# Editing a nanobody against the Xcc1710-like domain-containing protein

Target, the Xcc1710-like domain-containing protein (possibly a single domain of it): MSLQLQTDSGQKLFTGHGEGYVSVNTHRYRQPIVVMAAEVRTDWPATDFAALTSAHFEYFLALQPEVLLLGTGARQQFAHPELYRELIKARIGIEFMDTPAACRTYNILVAEDRKVVAAVLI

Starting nanobody, numbered sequentially along the chain: QVQLVESGGGLVQSGDSLRLSCTASGRVFTFLALGWYRQAPGKRRELVADIILYDELEYADSVKGRFTISRDNTKDTVYLQMNSLKPEDTAVYYCNALVLSPRGNYWGKGTQVTVSS

All structures and effects described here are computational predictions, and none has been checked by experiment.

## 1. D55A/E56D

D55A/E56D, in the binder's CDR2, was predicted to destabilize the complex. D55 had formed a salt bridge with target R85, despite lying near the like charge of target E82, and alanine made no lasting contact. E56 had paired with target R85 and K89, whereas the shorter aspartate reached only R85. The weakened charge pairing probably explained the result, and the starting design remained the running best.

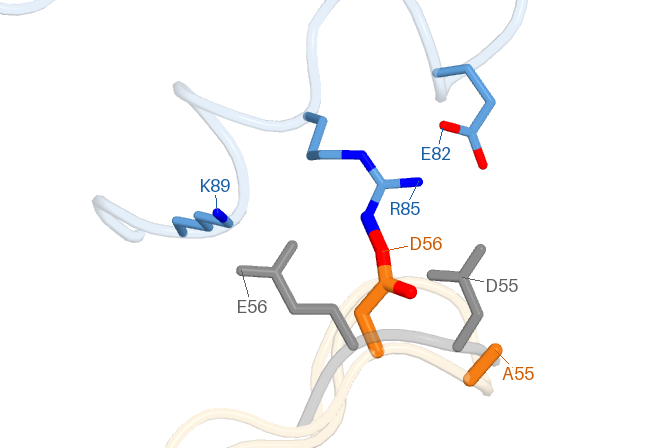
D55A/E56D near target E82, R85 and K89, with old side chains in gray, new ones in orange and target residues in blue. The close-ups each come from a single predicted structure, whose polar contacts are dashed; only those that persist from model to model count as bonds in the text.

## 2. D55V/R103F

With D55V/R103F, the nanobody was predicted to bind much worse. Besides the bridge from D55 to target R85, this gave up the CDR3 arginine, which had paired with target E95 and hydrogen-bonded to the backbone of target I94. Neither hydrophobic replacement could supply such bonds, though the model found no reliable binding mode to inspect.

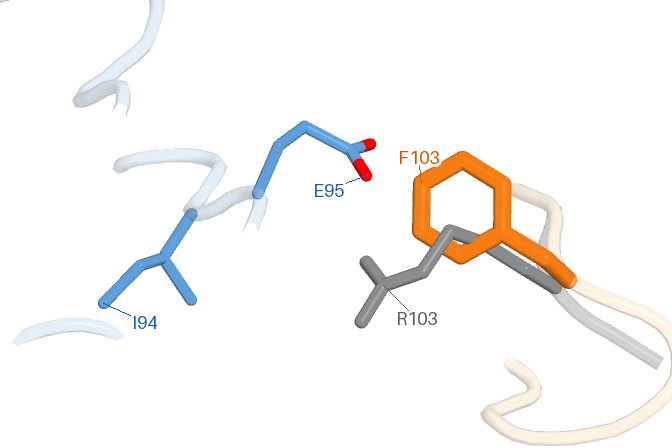
R103F overlaid on the earlier design's pose, beside target I94 and E95.

## 3. L53I

L53I alone was predicted to destabilize the complex severely, leaving the nanobody's placement uncertain. In CDR2, L53 had rested against P81, E82, R85 and I88 on a target helix. Isoleucine is just as hydrophobic but branches closer to the backbone, which suggested that shape mattered here.

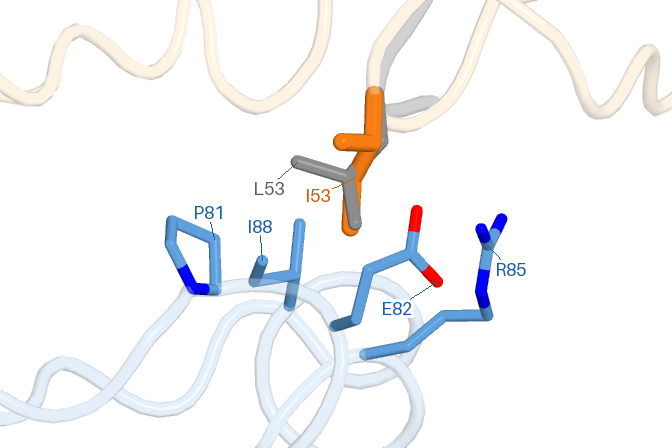
L53I beside target P81, E82, R85 and I88.

## 4. I52E/E58D

The CDR2 pair I52E/E58D was predicted to bind far worse, with no dependable docking. I52 had lain against target I88 and K89, and E58 against K89. The edits put a charge on a hydrophobic contact and shortened a nearby side chain, so either could have been responsible.

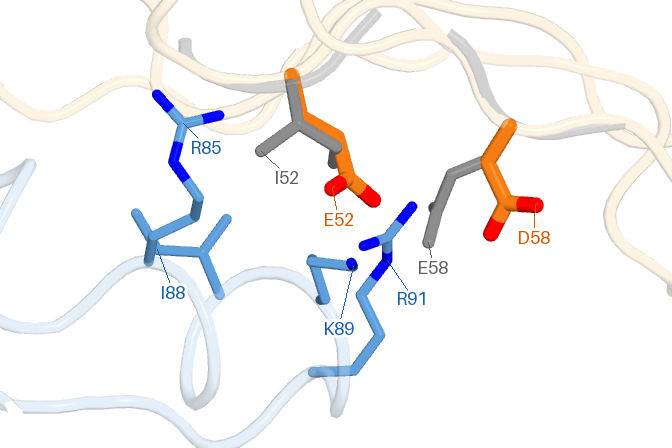
I52E/E58D overlaid on the earlier design's pose, with target R85, I88, K89 and R91.

## 5. L53Y/L98A

Combining L53Y with L98A was predicted to destabilize the complex greatly, and no convincing arrangement emerged. A tyrosine ring may have been too bulky where leucine had fitted the target helix. L98, in CDR3, had only grazed target I88, but its share of the loss could not be separated.

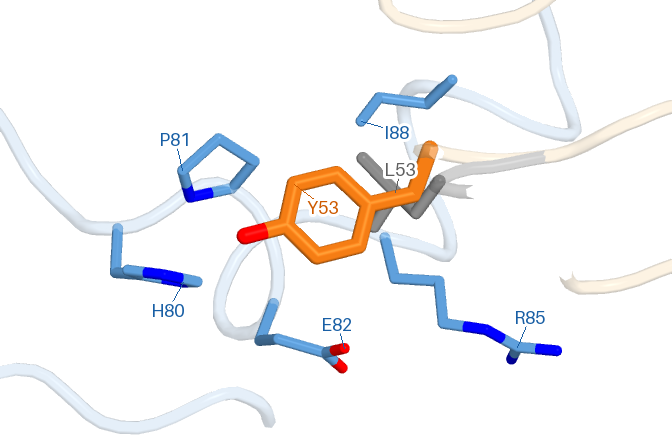
L53Y among target H80, P81, E82, R85 and I88.

## 6. I52E

On its own, I52E was again predicted to bind much worse, without a settled orientation. It was therefore sufficient to account for design 4. Although target K89 offered a positive charge nearby, the position seemed to need a nonpolar side chain covering target I88.

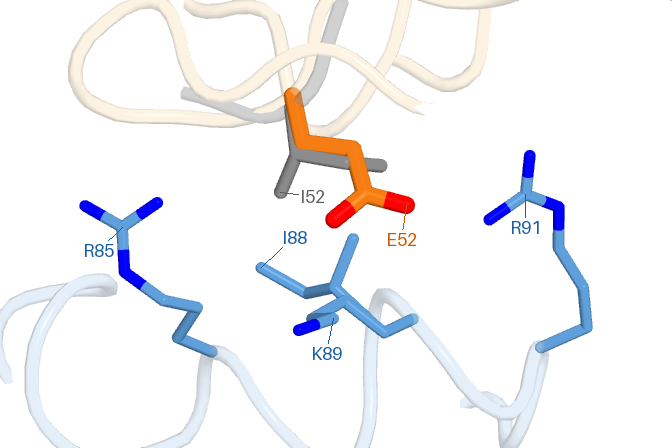
I52E overlaid on the earlier design's pose, near target R85, I88, K89 and R91.

## 7. L32T/E56D

L32T/E56D was predicted to destabilize the complex sharply, and the model could not place the binder with confidence. L32, in CDR1, had covered target P81 and I88, a nonpolar surface presumably ill suited to the smaller, polar threonine. Shortening E56 may also have cost the bridge to target K89, as in design 1.

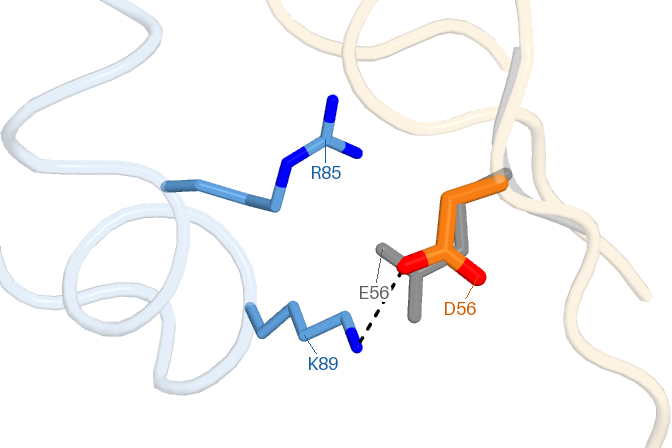
E56D with target R85 and K89.

## 8. L53I/D55A

Much worse binding was predicted for L53I/D55A, again with an unresolved interface. Removing the acid near target E82 might have eased repulsion, but it also removed a partner for target R85, and it did not rescue the isoleucine.

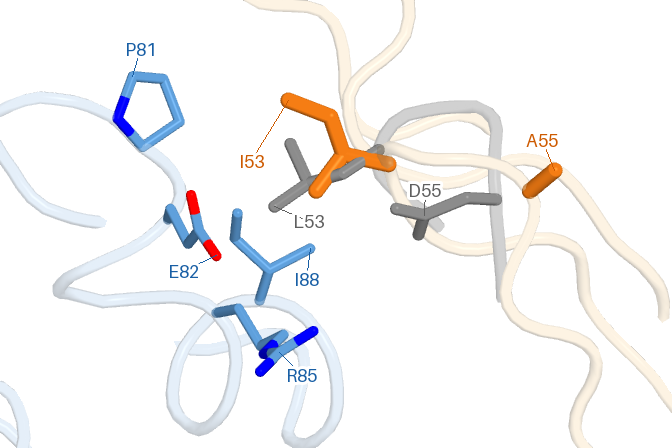
L53I/D55A near target P81, E82, R85 and I88.

## 9. L53Q/D55Q

L53Q/D55Q was predicted to destabilize the complex heavily and yielded no trustworthy structure. Glutamine plausibly offered neither leucine's nonpolar fit against target P81 and I88 nor aspartate's charge for target R85.

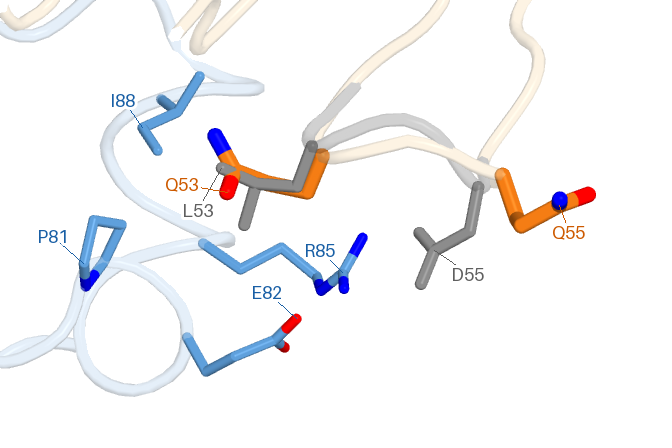
L53Q/D55Q overlaid on the earlier design's pose, with target P81, E82, R85 and I88.

## 10. P102I

P102I, in CDR3, was predicted to stabilize the complex greatly and became the running best. Proline had made no persistent contact. Isoleucine settled against target E95 and T105, and its backbone hydrogen-bonded to target R114. Releasing the proline ring probably let the loop adapt while presenting a useful hydrophobic side chain.

The rest of the interface shifted too. Binder L98 now leaned on target I88 and R91, and binder L32 traded target P81 for Y84. In CDR2, L53 stopped packing against target E82, and E58 against target K89.

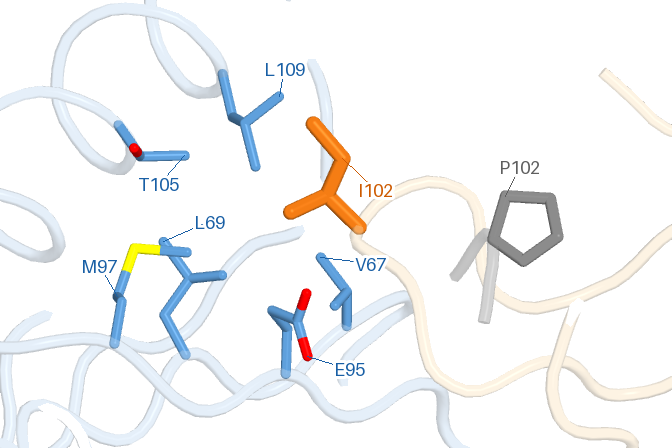
P102I with the old binder overlaid on the new pose, among target V67, L69, E95, M97, T105 and L109.

## 11. D50E/G104H

Against the new running best, D50E/G104H was predicted to bind far worse, with no credible docking. D50, in CDR2, had formed a salt bridge with target R91, and G104, in CDR3, had just brushed target G93. A longer acid could have misaligned the bridge, or histidine could have crowded the target strand.

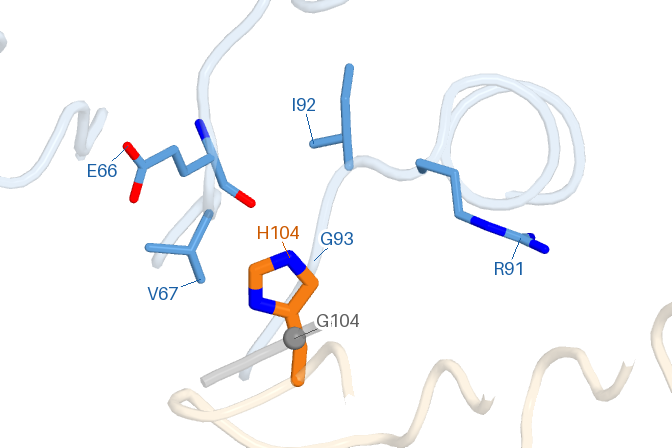
G104H near target E66, V67, R91, I92 and G93.

## 12. L100F

L100F was predicted to destabilize the complex substantially. This CDR3 leucine had nestled against target F78, I94 and F96, and phenylalanine kept the aromatic neighbors but lost I94. Despite some new contacts elsewhere, binder L32 left target Y84, and binder L53 and D55 let go of target R85. The larger ring apparently disturbed the seating of the other loops.

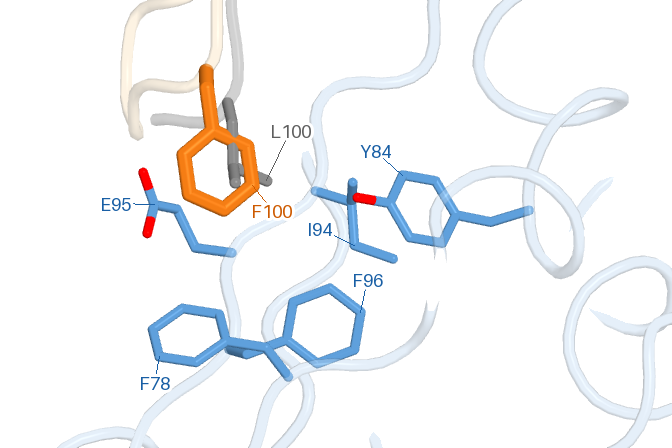
L100F among target F78, Y84, I94, E95 and F96.

## 13. L32V

With L32V, the design was predicted to bind much worse. Leucine had spanned target Y84 and I88, whereas valine reached only I88. Binder L100 shifted toward Y84 and away from target I94 and F96, and binder S101 lost its backbone hydrogen bond with I94. The shorter CDR1 side chain thus seemed to leave a gap that drew CDR3 out of position.

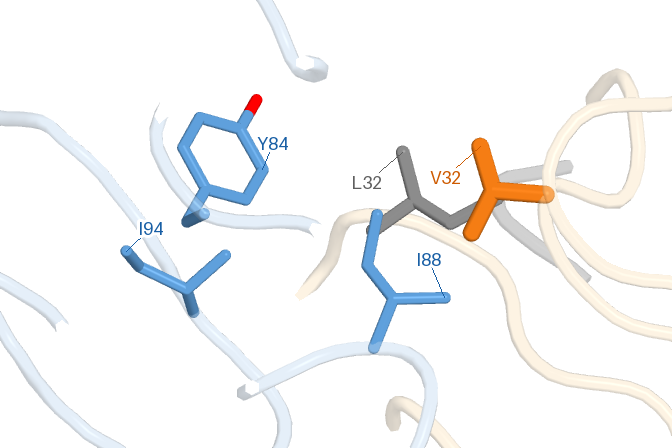
L32V near target Y84, I88 and I94.

## 14. G35L/L53I

G35L/L53I was predicted to destabilize the complex severely, leaving the binding mode undefined. G35, in CDR1, had no regular target contact, so any effect of leucine there may have been indirect. L53I, which replaced the leucine against target P81, R85 and I88, had already been very costly alone in the starting design.

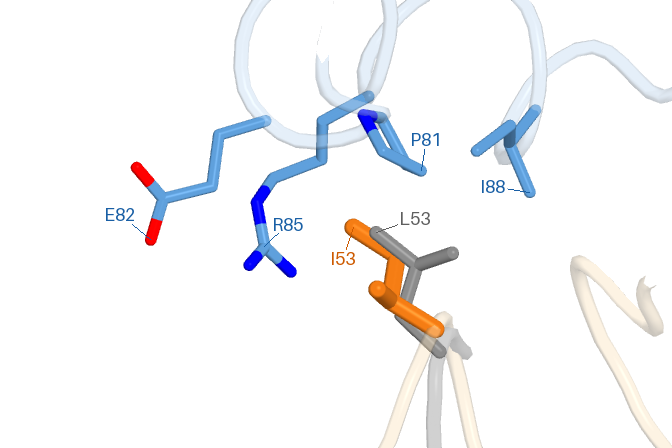
L53I against target P81, E82, R85 and I88.

## 15. N105D

N105D, in CDR3, was predicted to bind worse. Asparagine had hydrogen-bonded to the backbone of target R91, while aspartate kept only a glancing contact with that residue. The likely reason was that an amide can donate a hydrogen bond to a backbone carbonyl and a carboxylate cannot.

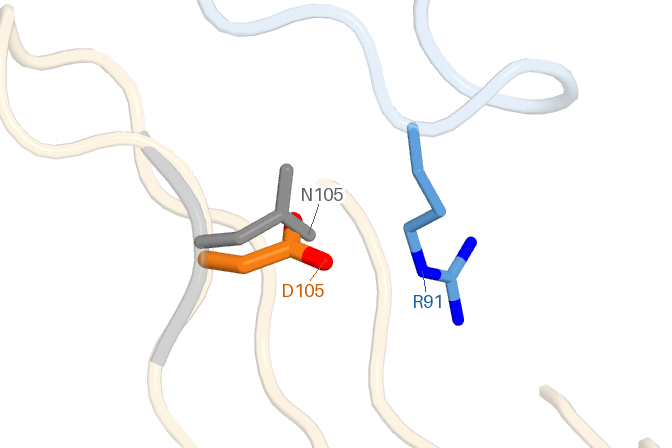
N105D beside target R91.

## 16. I52L

The conservative edit I52L was predicted to destabilize the complex strongly. Leucine stayed on target K89 but lost the hold that isoleucine had on target I88. The salt bridges from binder D55 to target R85 and from binder E56 to target K89 also disappeared, suggesting that isoleucine's shape helped position CDR2.

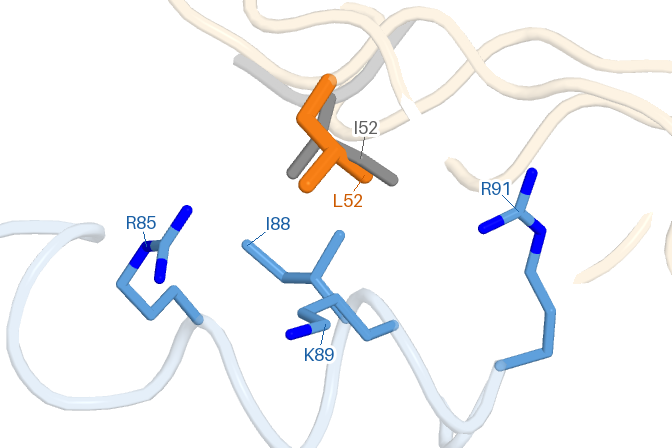
I52L with target R85, I88, K89 and R91.

## 17. E58I/N105Q

E58I/N105Q was predicted to bind better and became the running best, retaining P102I. In CDR2, isoleucine exchanged glutamate's salt bridge with target K89 for packing against that lysine, whose long stem is nonpolar. In CDR3, glutamine kept the hydrogen bond to the backbone of target R91 and also lay against the residue. Either added packing contact could have produced the gain.

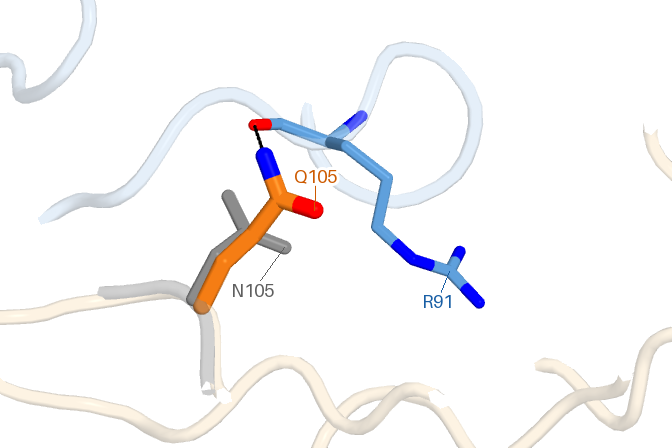
N105Q next to target R91.

## 18. S101G/I102V

S101G/I102V, in CDR3, was predicted to stabilize the complex further and was kept. Serine had only skimmed target V67, I94 and E95, whereas glycine made a backbone-to-backbone hydrogen bond with I94. Valine preserved the packing on target E95 and the backbone bond to target R114, and also reached target L109. Binder L32 regained target P81 and binder L100 packed against target F78, while binder L98 lost target I92. The smaller residues may have let the loop sit closer to the strand, though neither was tried alone.

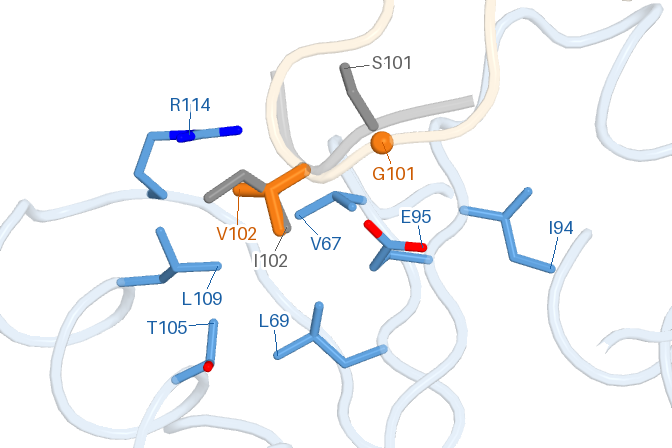
S101G/I102V among target V67, L69, I94, E95, T105, L109 and R114.

## The final design

Design 18 was the best overall. It carried E58I/S101G/P102V/N105Q, had a confidently modelled interface and was predicted to bind far better than the starting nanobody.

Final sequence: QVQLVESGGGLVQSGDSLRLSCTASGRVFTFLALGWYRQAPGKRRELVADIILYDELIYADSVKGRFTISRDNTKDTVYLQMNSLKPEDTAVYYCNALVLGVRGQYWGKGTQVTVSS

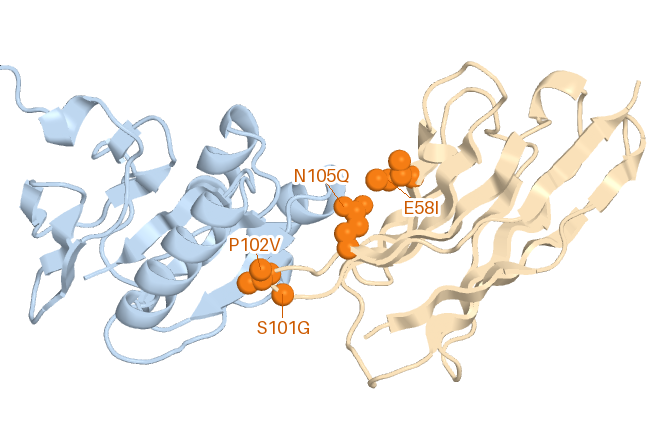
The final complex, with the target in pale blue, the binder in pale orange and side chains that differ from the start as orange spheres.

## What this target wants from a binder

The predictions favored closely fitted aliphatic side chains: binder L32, I52 and L53 on the target helix around P81, Y84 and I88, and binder L100 against target F78, I94 and F96. Even conservative replacements at these positions were costly, as was a charge at binder position 52.

Around this core, they favored keeping binder D50 for target R91, D55 for target R85, and E56 for target R85 and K89, although these acids were only changed alongside other edits. Isoleucine at binder position 58 was compatible with target K89.

In CDR3, the largest predicted gain came from replacing P102 with a branched hydrophobic residue beside target E95, and the best version paired V102 with G101 along the target strand. At binder position 105, the predictions favored an amide for the backbone of target R91 and disfavored aspartate, despite the arginine's positive charge.